How can a small helical protein grip a surface made largely of short hydrophobic side chains and strand backbone, with charged groups scattered among them? It has to cover the greasy parts without crowding them, while leaving polar groups a partner or access to water. That is the problem posed by this site on the DNA repair protein MmcB-related protein from an Alphaproteobacteria bacterium. All structures and binding outcomes described here come from computation rather than measurement.

The target's sequence is: MLASSAIPDARALARGAGRLLADHGFACLGEFRLGNGRRADLAGIDERGRVVIVEIKCSLADYRADRKWPDYLGYCDLFYFAVGAGFPRRELEAAAARPDLSGLIVADGFGGAILRAAAERPLAPARRRALLVRFARTAASRLDLRADPRL

The starting design, a 64-residue minibinder, is: MKLILLILVIIIYIIETAKNPEEAIADLKILAVYMRYAEKMNYSEEEKEELYKEFFKNIKKEKQ

In silico complex, binder last:
């Protein structure tokens, strides 16, 4: 059975974007929960303690329905949208997407590339510390569950 | 123009206009994503030509 779809698989986009971020020195987690209750599609940290968040938009409808993506801007140094090659790029160049702040990644299941670099906006030190602790605790918990699946 | 010749022209342009190897690699990675997409969607040669010409136009605009 072959599925024909113009809409890319979110897991494939996350894999490609994650590979791109790893090439740039970021260690990543998918589905990372922030202190504000939101869950980022992909989050990464580098060796200098910078935090990147990537929000995956599989379709224009997905993007237009999301009115809360600006909530991520206060929780990262670098914010990216990640889309497949079929996504209408002009929509993410419009003012509503804040191209002055947000970056843009094009990806597939094999890899990704930066179409627009994110503007770096340094986190306040206290927020950075909290995010890095949450990232480390999340990573440790997921690793522990893999080694000792309690069910 | 044959599709292969268009791809070669784009690759040559990327290499010759890159300020450093990292810039060329970044642009080639973008091209690779679009080429894989065109194959996945079974684009005709005409659809591929349109896609690659749009890519070329965008990259030329960015390098002004």
């Amino acid at each position: 059975m072959l599925a024909s779809s113009a809409i890319p698989d979110a897991r494939a986009l996350a894999r490609g974007a994650g590979r791109l971020l790893a090439d740039h020195g970021f260690a990543c987690l998918g589905e990372f929960r922030l202190g504000n209750g939101r869950r980022a599609d992909l989050a990464g940290i580098d060796e200098r303690g910078r935090v990147v968040i990537v929000e995956i938009k599989c379709s224009l409808a997905d993007y237009r329905a999301d009115r809360k993506w600006p909530d991520y801007l206060g929780y990262c140094d670098l914010f990216y949208f990640a889309v497949g090659a079929g996504f209408p790029r002009r929509e993410l160049e419009a003012a509503a997407a804040r191209p002055d702040l947000s970056g843009l990644i094009v990806a597939d299941g094999f890899g990704g590339a930066i179409l627009r670099a994110a503007a770096e906006r340094p986190l306040a030190p206290a927020r950075r510390r909290a995010l890095l602790v949450r990232f480390a605790r999340t990573a440790a918990s997921r690793l522990d569950l893999r080694a000792d699946p309690r069910l | 123009m044959k599709l292969i010749l268009l791809i070669l022209v784009i690759i040559i342009y990327i290499i010759e206009t890159a300020k450093n190897p990292e810039e060329a690699i970044a642009d080639l990675k973008i091209l690779a994503v679009y080429m894989r997409y065109a194959e996945k969607m079974n684009y005709s040669e005409e659809e591929k030509e349109e896609l690659y010409k749009e890519f070329f136009k965008n990259i030329k605009k960015e390098k002004q």

The binder lays its second helix across the target's strands. Its Ile30, Val33, Tyr34, Tyr37 and Met41 meet nonpolar surface, while its Lys29, Arg36 and Glu62 (the last in the third helix) form salt bridges with the target's Asp23, Asp108 and Arg89, respectively. Each trial mutates the running best, initially this design, and is compared with it.

What happens when Y37L exchanges an aromatic ring for a branched side chain? The mutation is strongly disfavored by the calculation. The binder's Tyr37 lies against the target's Ala85 and Gly86, and with leucine no reliable binding arrangement emerges. Such small residues leave backbone exposed, which a flat ring probably covers better.

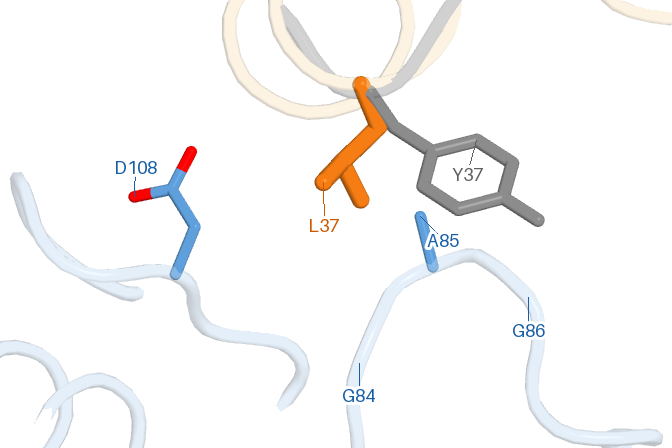
Y37L overlaid on the earlier pose near the target's Ala85 and Gly86, with the old side chain gray, the new one orange and target residues blue. Each close-up shows one of several predicted models, with close polar atoms joined by dashes; the text follows the consensus of the predictions, so the two can differ.

How does R36A fare? It is predicted to destabilize the complex greatly. The binder's Arg36 pairs with the target's Asp108 and rests against Phe110. Alanine has neither the charge nor the reach, which likely explains why the binder's position becomes uncertain.

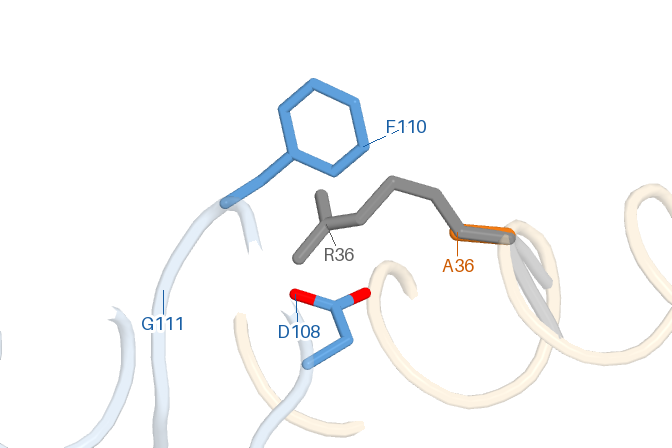
R36A overlaid on the earlier pose near the target's Asp108 and Phe110.

What about two aromatic rings, I30Y with R36F? The pair is predicted to be very harmful, leaving no dependable pose. Tyrosine may crowd the target's Ala113 and Leu115, where Ile30 sits, and phenylalanine cannot form a salt bridge with its Asp108. Either could be responsible.

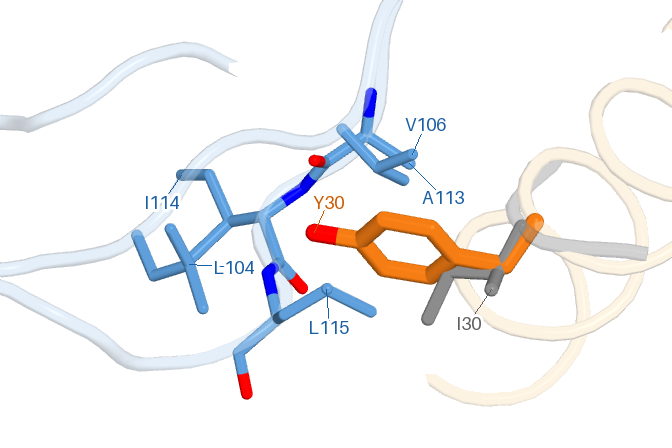
I30Y overlaid on the earlier pose near the target's Val106, Ala113 and Leu115.

What do A26L and K29R do together? They are heavily disfavored by the calculation, which cannot place the binder with confidence. The binder's Ala26 only grazes the target's Ala113, and leucine may be too bulky there. Arginine keeps the charge that Lys29 offers the target's Asp23 but changes its geometry. Their effects cannot be separated.

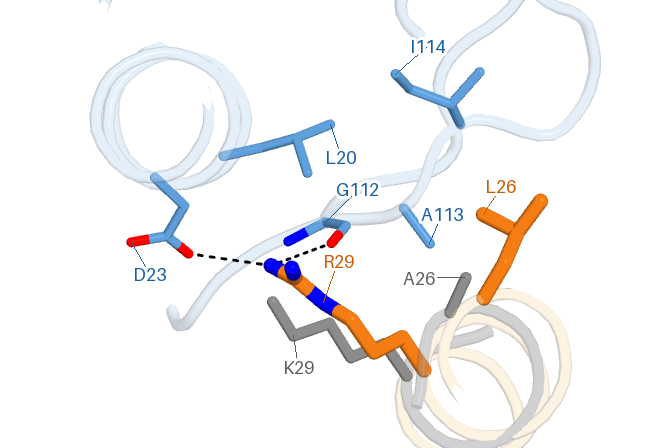
K29R and A26L near the target's Asp23, Ala113 and Ile114.

How does the complex respond to R36E with Y37G? The mutations are predicted to destabilize it severely, and no clear pose remains. Glutamate would face the like charge of the target's Asp108, while glycine uncovers its Ala85 and Gly86 and tends to loosen a helix.

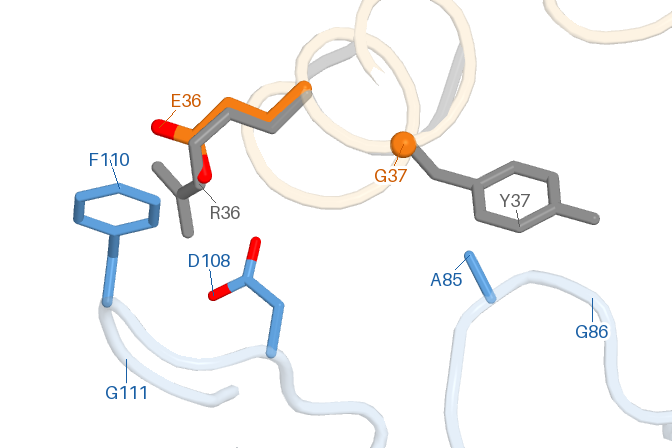
Y37G and R36E overlaid on the earlier pose near the target's Ala85, Gly86 and Asp108.

And if R36E is paired with V33S? This combination is predicted to be very harmful, with no trustworthy docking. Besides the charge reversal, a small polar serine replaces the valine that covers the target's Val106 and Ala107. Serine's own cost is unknown, since losing Arg36 could suffice.

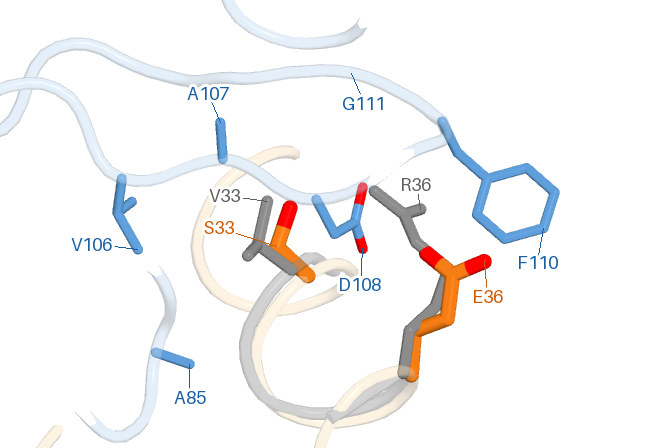
V33S and R36E overlaid on the earlier pose near the target's Val106, Ala107 and Asp108.

What does Y34W do, trading one aromatic residue for another? It is sharply disfavored by the calculation. The binder's Tyr34 nestles against the target's Ala85 and Val106, whereas tryptophan yields no convincing complex. The larger ring may not fit, or the tyrosine hydroxyl may be missed.

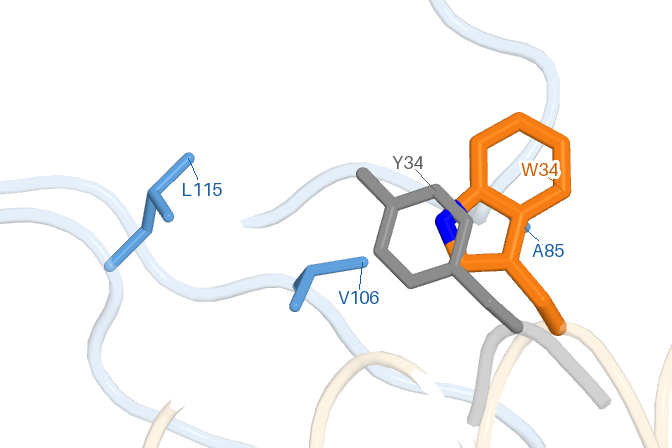
Y34W near the target's Ala85, Val106 and Leu115.

What follows from K29F with R36Y? A large predicted destabilization follows, and the pose becomes unreliable. The salt bridges to the target's Asp23 and Asp108 are both removed, and aromatic surface apparently cannot make up for them.

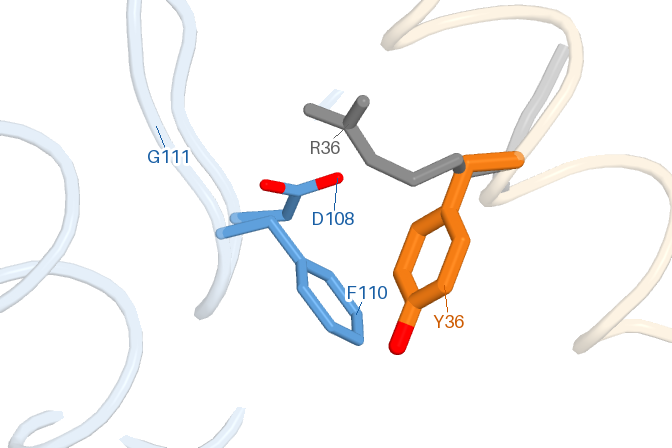
R36Y overlaid on the earlier pose near the target's Asp108 and Phe110.

How do I30N and R36M fare? Together they are predicted to be very harmful, giving no well-defined complex. Asparagine brings a polar amide to the target's nonpolar Ala113 and Leu115. Methionine has much of arginine's length but no charge for the target's Asp108, a shortcoming shared by every replacement tried at position 36.

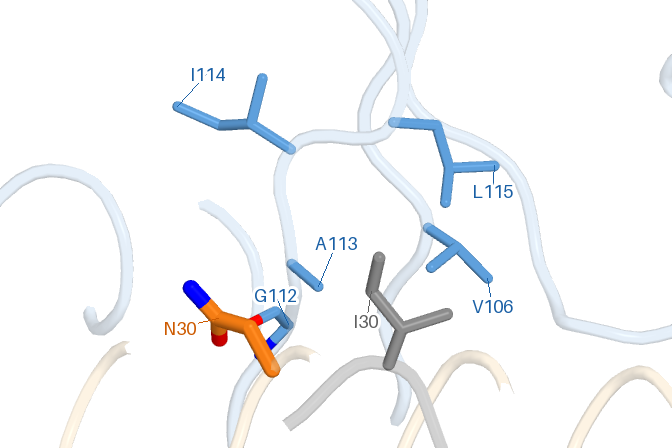
I30N near the target's Val106, Ala113 and Leu115.

What does the charge reversal E62K do in the third helix? It is favored by the calculation and enters the running best. The binder's Glu62 pairs with the target's Arg89, whereas Lys62 makes no lasting contact. The contacts do not explain the gain, but this salt bridge appears dispensable.

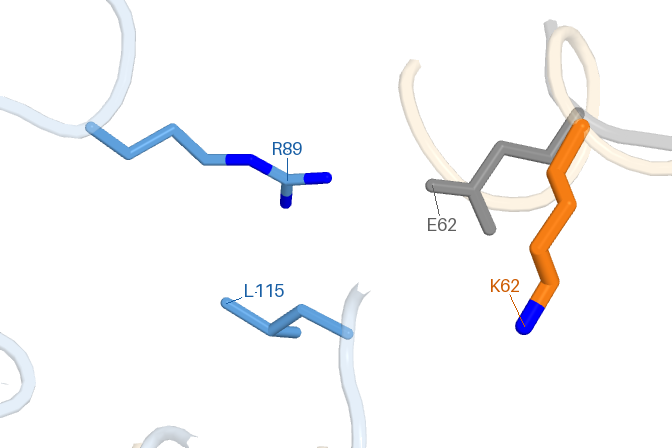
E62K near the target's Arg89 and Leu115.

What comes of A26N, back in the second helix? It is predicted to stabilize the complex greatly and is carried forward. Where alanine merely brushes the target's Ala113, Asn26 lies against its Ile114 and hydrogen bonds to that residue's backbone. The amide probably satisfies an exposed polar group of the strand, something neither alanine nor the earlier leucine can do.

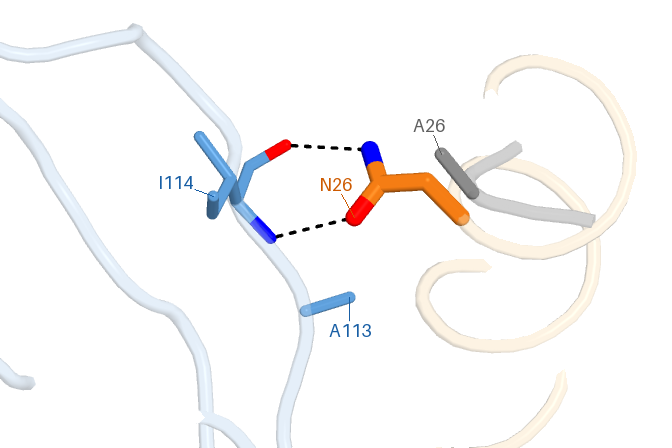
A26N near the target's Ala113 and Ile114.

How does this running best take K29T with Y37L? The pair is strongly disfavored by the calculation, and the binder adopts a different pose. Thr29 loses the salt bridge to the target's Asp23, and Leu37 meets the target's Val106 and Gly112 instead of Ala85 and Gly86. Y37L already does badly alone, so threonine's share is unclear.

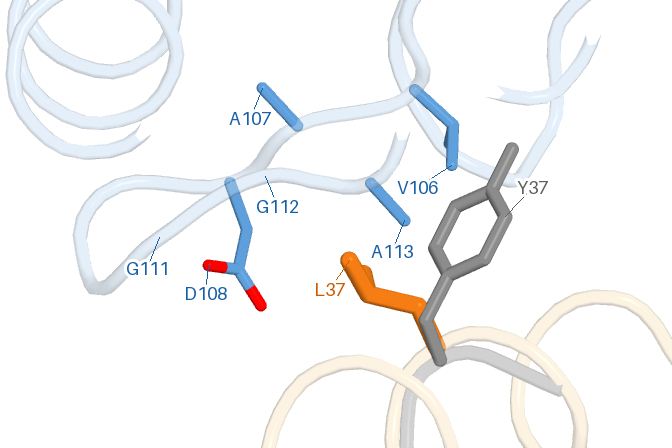
Y37L near the target's Val106 and Gly112, with the old binder overlaid on the new pose.

What if I30A shrinks one side chain while V33I enlarges another? The combination is predicted to be helpful, and both mutations join the running best. Ala30 only skims the target's Val106, Ala113 and Leu115, which Ile30 covers. Val33 by this stage touches only the target's Ala107, but Ile33 also reaches Val106, Asp108 and Gly112.

Elsewhere, the binder's Asn26 gains contact with the target's Ala113, Lys29 hydrogen bonds to the backbone of Gly112, and Asn58 meets Arg89. Redistributing the bulk may let the helix settle more snugly, though neither mutation can be credited alone.

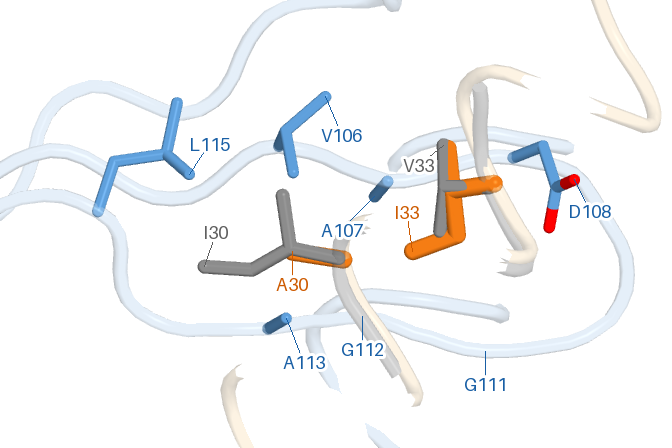
V33I and I30A near the target's Val106, Ala107, Asp108, Gly112, Ala113 and Leu115.

What is the effect of M41A, at the end of the second helix? It is predicted to be very harmful, and the binder no longer docks with any certainty. Met41 only lightly touches the target's Ser5 and Ala6, too little to explain the loss. It might also support the binder's own fold.

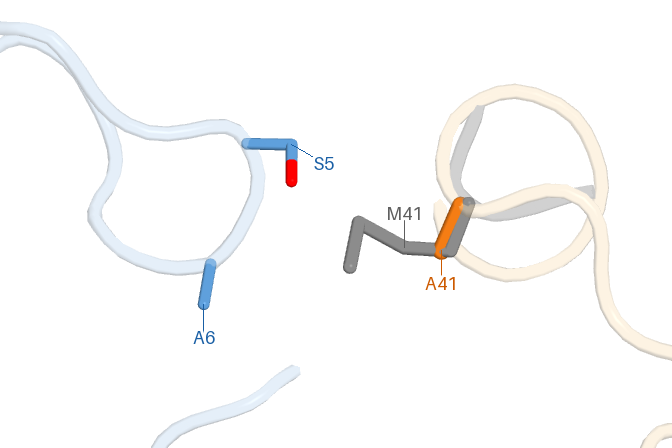
M41A overlaid on the earlier pose near the target's Ser5 and Ala6.

How does M35L, in the same helix, compare? It is predicted to be harmless but no improvement, and is not kept. Neither side chain consistently touches the target. A salt bridge appears between the binder's Lys61 and the target's Glu93, without evident benefit.

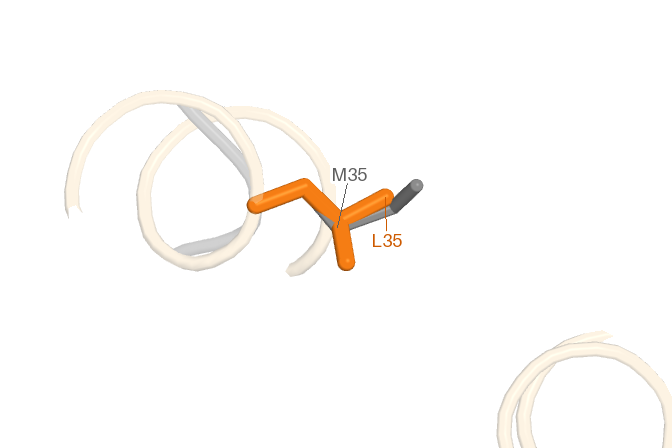
M35L, with no target residue close enough to be drawn.

What does L51Y do in the third helix? The calculation is essentially indifferent, so the running best stands. Leu51 makes no persistent target contact, while Tyr51 hydrogen bonds to the backbone of the target's Ala85. That bond may only repay the cost of displacing water.

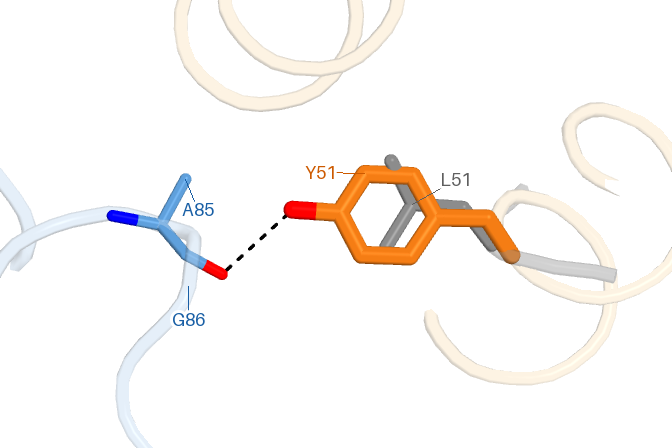
L51Y near the target's Ala85 and Gly86.

What happens when M41A comes with N42G in the adjoining loop? The pair is predicted to destabilize the complex severely, leaving its geometry unresolved. The binder's Asn42 has no regular contact with the target, and glycine does not offset the loss of Met41, which could account for the result by itself.

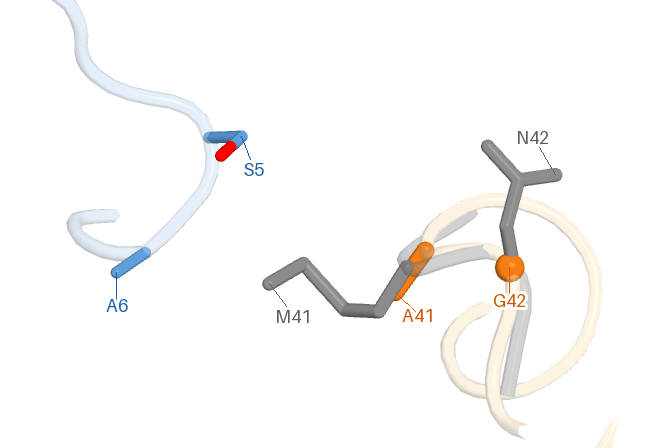
M41A and N42G overlaid on the earlier pose near the target's Ser5 and Ala6.

The best design overall carries A26N, I30A, V33I and E62K. It is strongly favored over the start by the calculation, and its interface is predicted with confidence.

Its sequence is: MKLILLILVIIIYIIETAKNPEEAINDLKALAIYMRYAEKMNYSEEEKEELYKEFFKNIKKKKQ

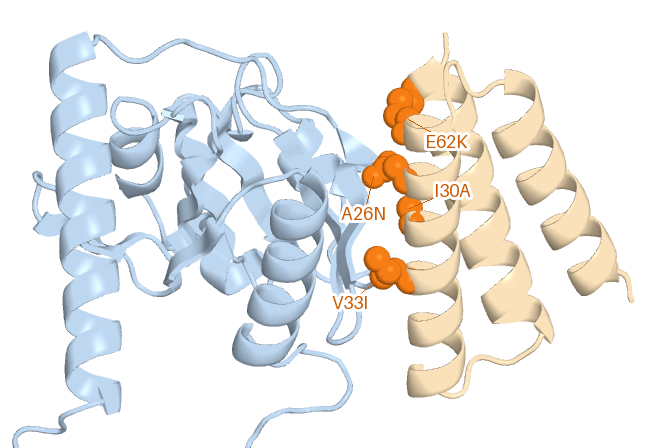
The whole final complex, with the target pale blue, the binder pale orange and side chains that differ from the start as orange spheres.

For this target, the predictions favor a helix that combines close nonpolar fit with well-placed polar groups. They favor asparagine at binder position 26 for the backbone of the target's Ile114, lysine at 29 for Asp23 and the Gly112 backbone, and arginine at 36 for Asp108 and Phe110. Alanine at 30 together with isoleucine at 33 suits the strand surface around the target's Val106, while tyrosines at 34 and 37 cover its Ala85 and Gly86 region. Methionine is worth keeping at 41, and lysine is preferred to glutamate at 62.

The predictions argue against removing the positive charge at 36, putting tryptophan at 34, or shrinking the side chain at 37 or 41. Leucine at 26, tyrosine or asparagine at 30, serine at 33 and replacements of Lys29 also look unpromising, although these appear only in combinations.